# Side-chain changes in a nanobody directed at an MmcQ/YjbR family protein

The target is an MmcQ/YjbR family DNA-binding protein from Gemmatimonadota. The site is largely helical, with adjoining loops, and mixes nonpolar and charged side chains.

Target sequence: MSAADLPADAGPPADRNALDRVRAICLSLPEAFEQAAWGEPTFRVRKKIFAMHASAGTHHGRGRDGLWCAAPVGVQQMLVRARPDAYFIPPYVGVKGWIGIHIDAVDDAELRGLIIQSYCRIAPRKLQALVED

Starting nanobody (VHH) sequence: QVQLVESGGGLVQAGGSLRLSCAASGSISRLRLMGWYRQAPGKQRELVAAILSFLPPYYADSVKGRFTISRDNAKNTVYLQMNSLKPGDTAVYYCNLVRNNYDSDRIYWGQGTQVTVSS

Here is the predicted structure of the unmutated complex.
């Protein structure tokens, strides 16, 4: 295989806009920080994950950048039923009621609402009080 | 402790409208799911509509386009506007609140309000 036969970018395109949108929201939250796990960004407060990014290029991403968030009881089923193009049951944590989000299918207001809902499920009450809606 | 008080049920002719209200009081977290379920005689309770503070409302297929859920956050009240009512909408309607509290949820139900749609 010669260098002339290789494309300059042999992998599928990454949606870096999706992760930038997630970072902007997640890292604005009180004491939130980013820490990688299994090669993917995770967003944490007081050692607990409240959002986990799944890259489009992995089998967990299914060809689209995804975000996995905690959700209150019943919300996962409601969202997947109402908007299956935007929401899915993520692997591993889906059995616990977490919701998977196709980031390209939601605007920033909806994305922020989902992230804040997850954060407030995970974070201590004092930090929740500092969150601006 | 949360208390839910429903109002606005009643008897109405087919094609008519009703507006249900559910006022929540007590220790309420800022992030909660509120909604309406209904139960007709001999049937299981079913979800009709739900609203979460940051998300668009959810509607069961059987009521889409006819029912509208809305929320007044200052009054901790949720409303269900029911238009173009059909006899099949006859049921006891229950307000529901799910309160998120750390790693757990608490579920609260109202006592219900009867909606009867005559043909």

All structures and binding outcomes here are computed predictions, and none comes from an experiment. Residues are numbered sequentially along each chain, without an antibody numbering scheme.

Initially, the binder's CDR1 loop lies by target I116, Q117 and the C-terminus, CDR2 by the helices bearing M78 and G113, and CDR3 by P72, V73 and R121. Each trial alters the current lead, the best design up to that point.

## Trial 1: N100S

Binder N100, in CDR3, rests against target R121 and hydrogen-bonds to it. As I read the prediction, N100S is a gain for binding, and it is carried forward. Serine keeps the hydrogen bond and now touches target P72, suggesting that a smaller polar group fits better between the two residues.

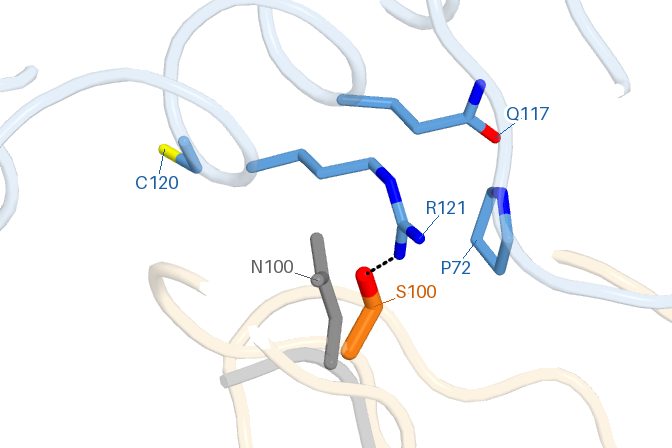
N100S beside target P72, Q117, C120 and R121, with the old side chain gray, the new one orange and target residues blue. Each close-up shows one of several predicted models, with close polar atoms joined by dashes; the discussion ignores those that don't recur across predictions.

## Trial 2: Y58P

In CDR2, binder Y58 covers target M78 and A82 and hydrogen-bonds to R81. Judged against the current lead, Y58P confers diminished predicted binding and is dropped. The variant cannot be placed reliably on the target. Proline lacks tyrosine's reach and may also distort the backbone.

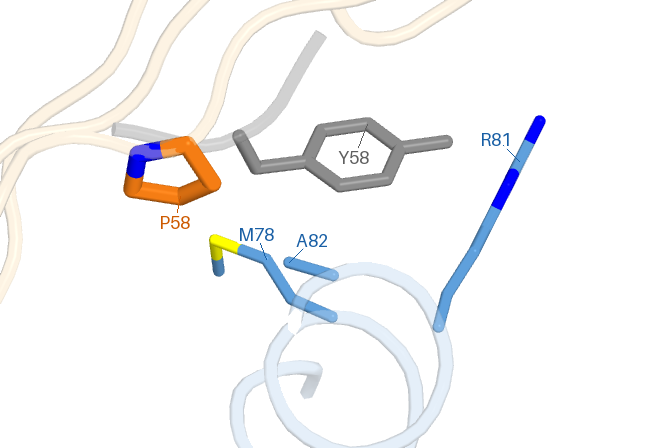
Y58P with target M78, R81 and A82.

## Trial 3: F54W and Y58E

Both changes fall in CDR2, where F54 grazes target E110, G113 and D133, and Y58 meets M78, R81 and A82. When F54W and Y58E are introduced, the modelled complex is weaker, and neither is kept. No dependable pose emerges. Glutamate may suit the nonpolar M78 surface poorly, but its effect cannot be separated from tryptophan's.

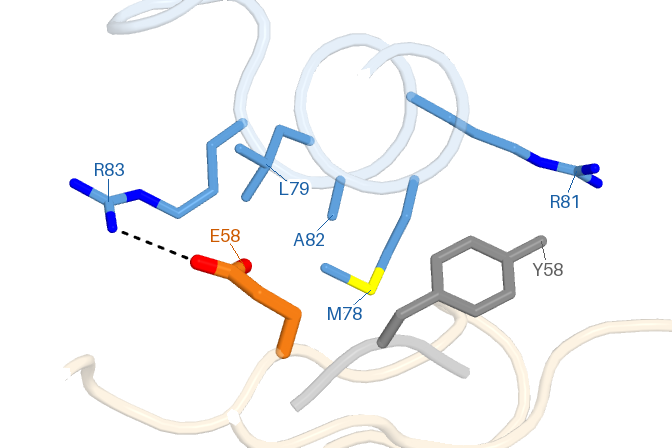
Y58E with target M78, L79, R81, A82 and R83.

## Trial 4: F54Y and Y102D

Binder F54 only skims the target, while Y102 in CDR3 hydrogen-bonds to target K48 and lies on I122, A123 and P124. I read F54Y with Y102D as a large predicted gain, and both enter the current lead.

Y54 settles against target G113, I116 and Q117, and D102 forms a backbone-to-backbone hydrogen bond with R121. Binder A50 and D103 gain contact with target M78 and I122 respectively, while binder L55 leaves E110. Better ring packing and an acid near basic target residues may both help, although neither change is tested alone.

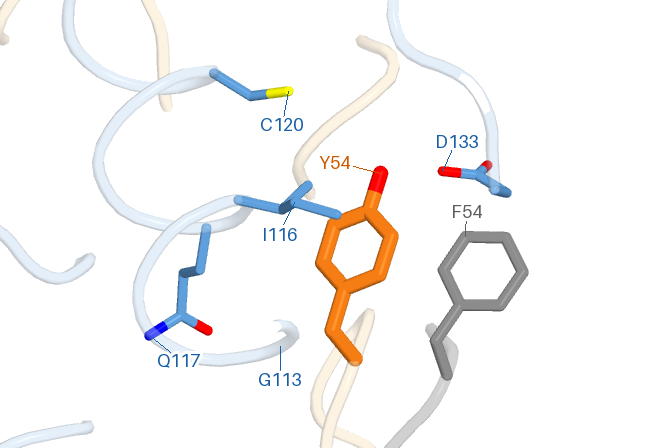
F54Y with target G113, I116, Q117, C120 and D133, the old binder overlaid on the new pose.

## Trial 5: S100T

Binder S100 touches target P72 and hydrogen-bonds to R121. Against the current lead, S100T greatly diminishes predicted binding, so serine stays. Threonine leans on R121 without the hydrogen bond or the P72 contact, and binder L31 loses target P72, Q117 and R121. The added methyl probably crowds a narrow space.

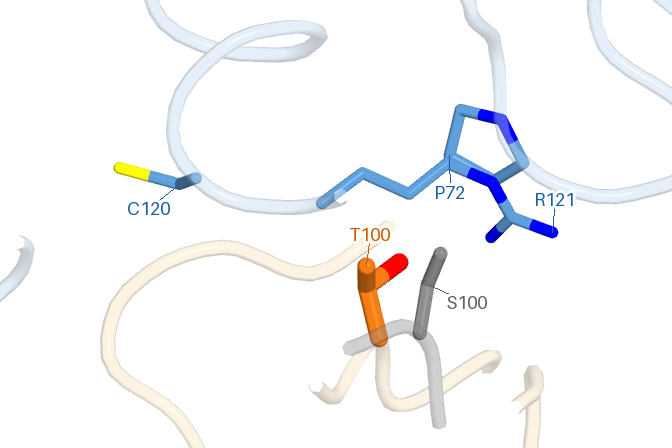
S100T with target P72, C120 and R121.

## Trial 6: Y58V and D105Y

Binder Y58 rests on target M78 and A82. D105, in CDR3, lies against target P72 and V73, hydrogen-bonds to the V73 backbone and forms a salt bridge with R121. With Y58V and D105Y introduced, the computed complex is much weaker, and the pair is discarded. The pose is uncertain, but loss of the charge and a shorter side chain at 58 are both plausible causes.

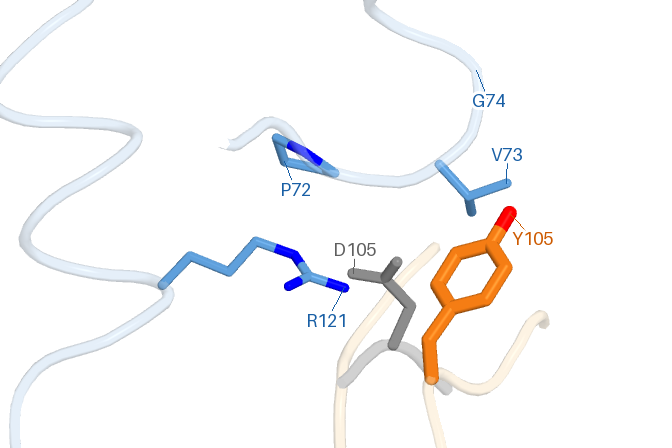
D105Y with target P72, V73, G74 and R121, the variant overlaid on the earlier design's pose.

## Trial 7: L31I and Y58L

In CDR1, L31 contacts target P72, Q117, C120 and R121, while binder Y58 covers M78 and A82. On my reading, L31I with Y58L is a predicted loss, and the current lead stands. I31 finds no stable contact, L58 trades target A82 for L79, and binder R30 loses its bonds to target V131 and D133. Either new shape could be unsettling the fit.

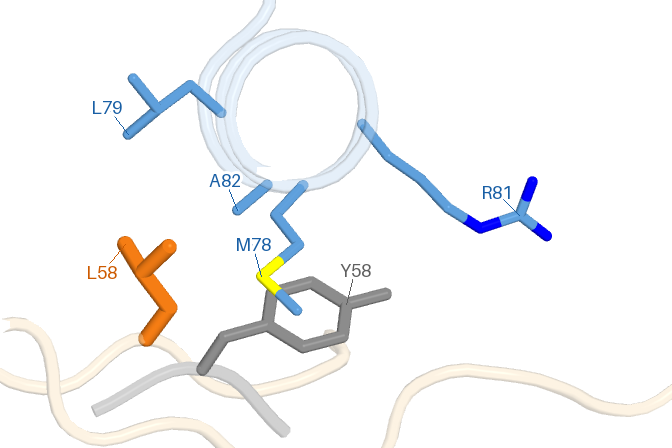
Y58L with target M78, L79, R81 and A82.

## Trial 8: L31G

This change removes the binder side chain that touches target P72, Q117, C120 and R121. Compared with the current lead, L31G leaves predicted binding about the same and is not adopted. Glycine makes no lasting contact, and binder R30 loses its salt bridge. Binder S100 exchanges its R121 hydrogen bond for one to target Q128, and D102 gains one to target I122. These adjustments may compensate, making leucine less important than its contacts suggest.

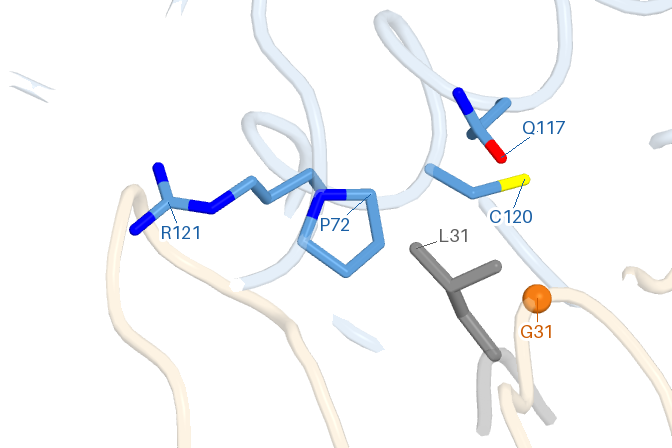
L31G with target P72, Q117, C120 and R121.

## Trial 9: R30K and Y58L

Binder R30, in CDR1, hydrogen-bonds to the backbone of target Q128 and V131 and pairs with D133, while Y58 lies on target M78 and A82. When R30K and Y58L are introduced, the predicted complex is much weaker, and both are set aside. K30 holds no steady contact, L58 again meets target M78 and L79, and binder L31 loses packing. Lysine keeps the charge but probably cannot reproduce arginine's spread of hydrogen bonds, though Y58L may share the blame.

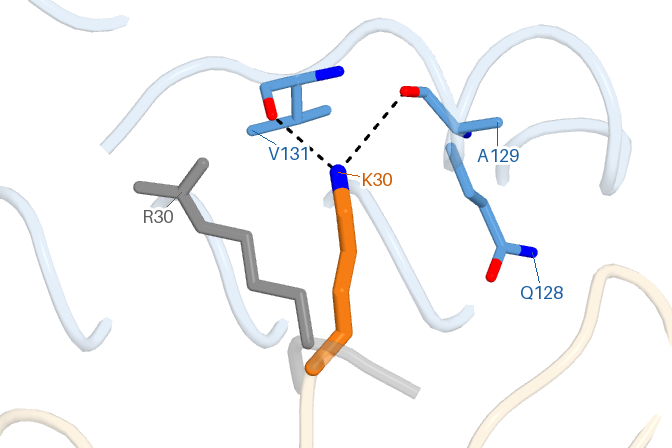
R30K with target Q128, A129 and V131, the old binder overlaid on the new pose.

## Trial 10: S104N

Binder S104, in CDR3, only brushes target R121. I take S104N to be a large loss for predicted binding, and serine remains. Asparagine also just brushes R121, while binder Y54 loses target Q117 and binder D103 loses I122. The contacts at 104 itself do not explain the result.

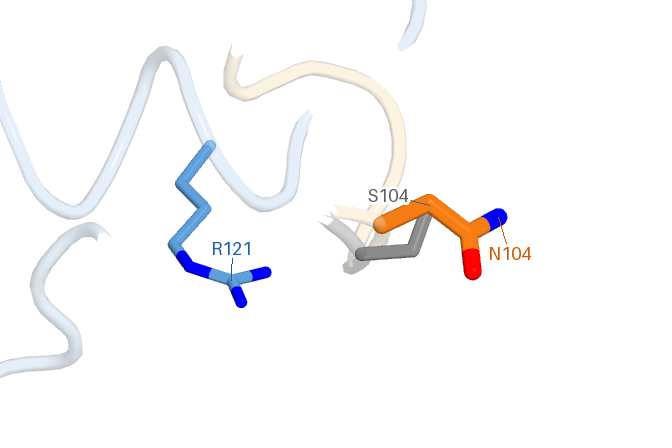
S104N with target R121.

## Trial 11: D102V

The backbone of binder D102 hydrogen-bonds to that of target R121. Judged against the current lead, D102V confers much poorer computed binding and is rejected. Valine only grazes target R121, A123 and Q128, the hydrogen bond disappears, and binder Y54 and D103 again lose Q117 and I122. Aspartate may support the loop shape that this bond requires, while also complementing nearby positive charge.

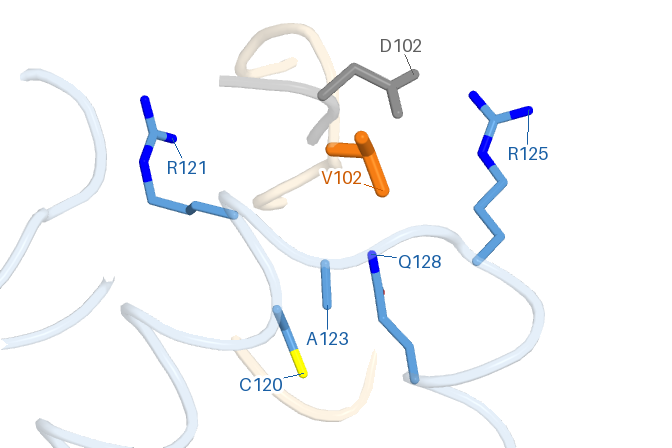
D102V with target C120, R121, A123, R125 and Q128.

## Trial 12: L31S and Y58Q

Binder L31 sits among target P72, Q117, C120 and R121, and Y58 over M78 and A82. Once L31S and Y58Q are introduced, the modelled complex is weaker, so neither is retained. The pose shifts: S31 has no steady partner, Q58 meets target M78 and L79, and binder R32 replaces R30 at target D133. Since glycine is tolerated at 31, losing the aromatic ring at 58 is the likelier cause.

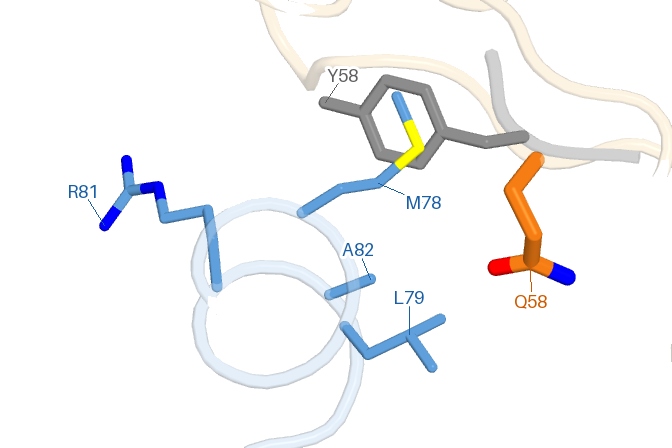
Y58Q with target M78, L79, R81 and A82.

## Trial 13: V98S

Binder V98, at the start of CDR3, presses against target V73. As I see it, V98S is a large predicted loss, and valine stays. No reliable pose is found. A small polar side chain presumably cannot replace the hydrophobic contact between the two valines.

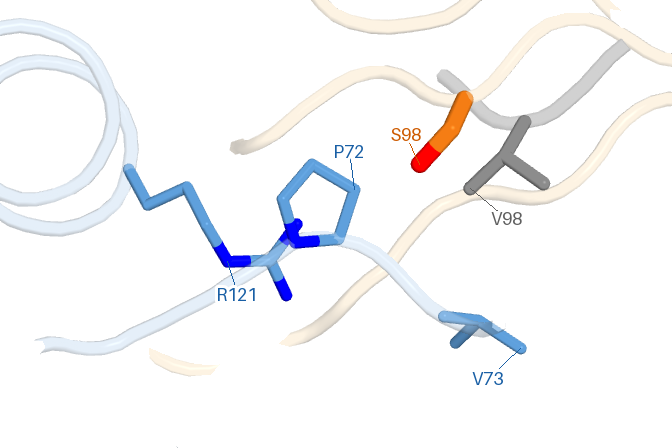
V98S with target P72, V73 and R121.

## Trial 14: L55I and S104N

In CDR2, L55 contacts target L79 and L114, while binder S104 skims R121. Relative to the current lead, L55I with S104N sharply reduces expected binding and is dropped. I55 meets target E110, G113 and L114, N104 has no steady contact, and binder D102 loses its backbone bond. S104N is very costly alone, so the result says little about isoleucine.

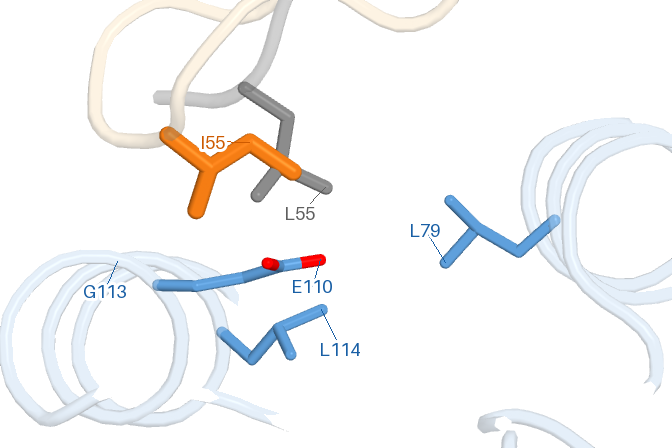
L55I with target L79, E110, G113 and L114.

## Trial 15: L31G and L55P

Binder L31 touches target P72, Q117, C120 and R121, and L55 touches L79 and L114. When L31G and L55P are introduced, the predicted complex is about as tight as before, and the current lead is retained. G31 has no stable contact and P55 scarcely reaches target E110. New packing by binder L33 on target V75 and binder L52 on M78 may offset the missing leucines.

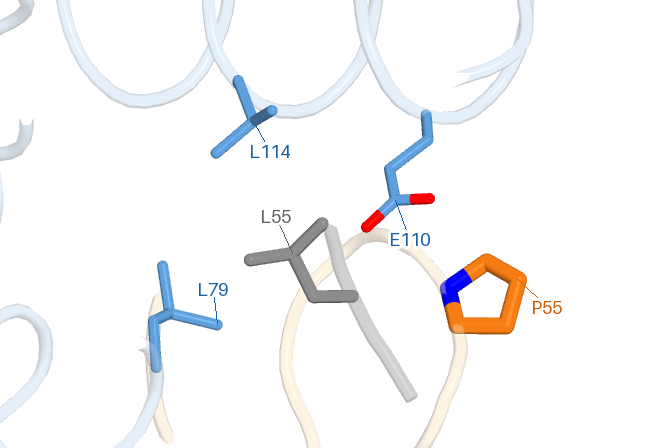
L55P with target L79, E110 and L114.

## Trial 16: D105Q

Binder D105 engages target P72 and V73 and forms a salt bridge with R121. I read D105Q as a large loss for computed binding, so aspartate stays. Glutamine preserves the packing and the hydrogen bond to the V73 backbone, but touches R121 without a salt bridge. Some contacts with target M78 and Q117 also vanish. The negative charge therefore appears to matter here.

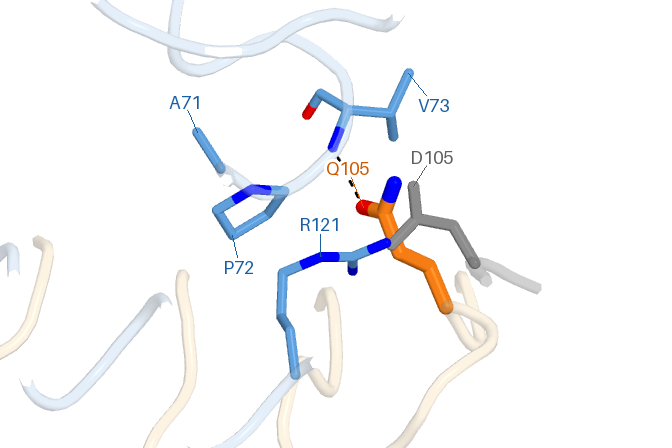
D105Q with target A71, P72, V73 and R121.

## Trial 17: I107P

Binder I107, late in CDR3, rests on target V73. Judged against the current lead, I107P confers far weaker predicted binding and is discarded. Proline still touches V73, but binder L31 loses target P72, Q117 and R121. Proline's rigid ring and missing amide hydrogen may disturb the base of the loop.

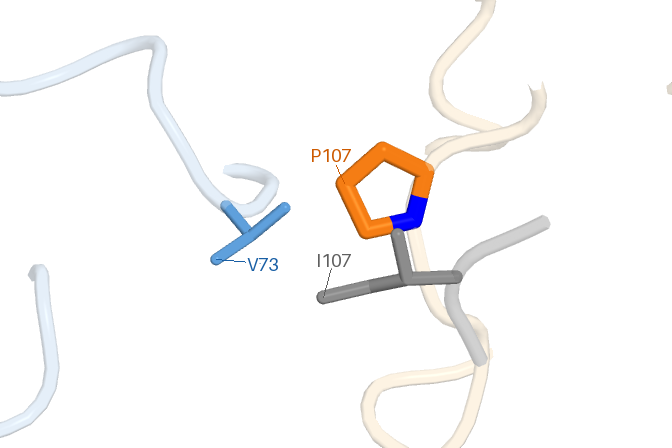
I107P with target V73.

## Trial 18: L33V

Binder L33, in CDR1, lies against target M78. When L33V is introduced, the modelled complex is tighter, and the change is kept. Valine contacts target P72 instead. The shorter side chain may fit more comfortably beside that loop, while other binder residues continue to cover M78.

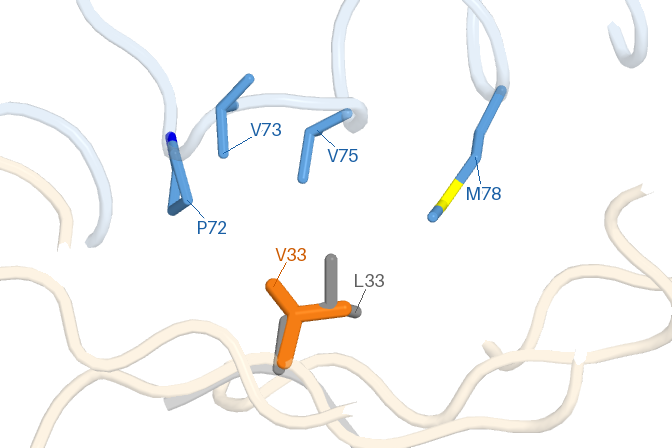
L33V with target P72, V73, V75 and M78.

## The design with L33V, F54Y, N100S and Y102D

The best design overall carries these four changes. It is predicted to bind far better than the starting nanobody, and its interface is modelled with confidence.

Final sequence: QVQLVESGGGLVQAGGSLRLSCAASGSISRLRVMGWYRQAPGKQRELVAAILSYLPPYYADSVKGRFTISRDNAKNTVYLQMNSLKPGDTAVYYCNLVRSNDDSDRIYWGQGTQVTVSS

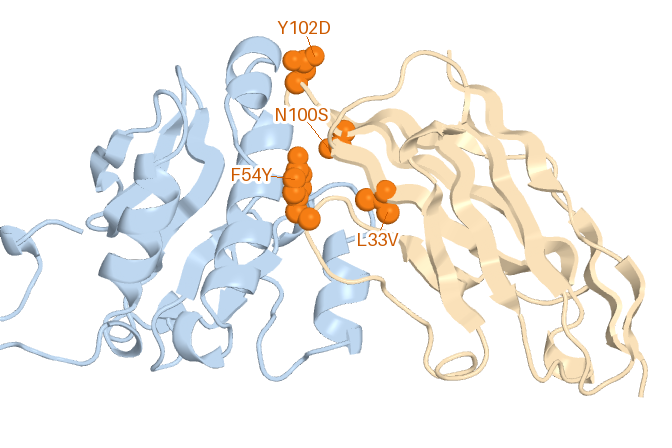
The final complex, with the target pale blue, the binder pale orange and side chains that differ from the start as orange spheres.

## What the target wants from a binder

Around target R121, the predictions favor small and acidic CDR3 residues: a hydrogen-bonding serine at 100, and aspartates at 102 and 105. Binder D103, never varied, adds salt bridges to target K48 and R121. The neighboring P72 and V73 loop is best met by nonpolar side chains, here binder V33, V98 and I107.

On the helices, the favored design places tyrosine at 58 over target M78 and A82, and tyrosine at 54 over G113, I116 and Q117. Arginine at 30 holds the target's C-terminus. The evidence for 30 and 54 comes only from paired changes, as does most of that for 58. The leucines at 31 and 55 appear more dispensable.

The predictions argue against enlarging the serines at 100 or 104, replacing the acids at 102 or 105, making 98 polar, giving up the ring at 58, or placing proline at 107.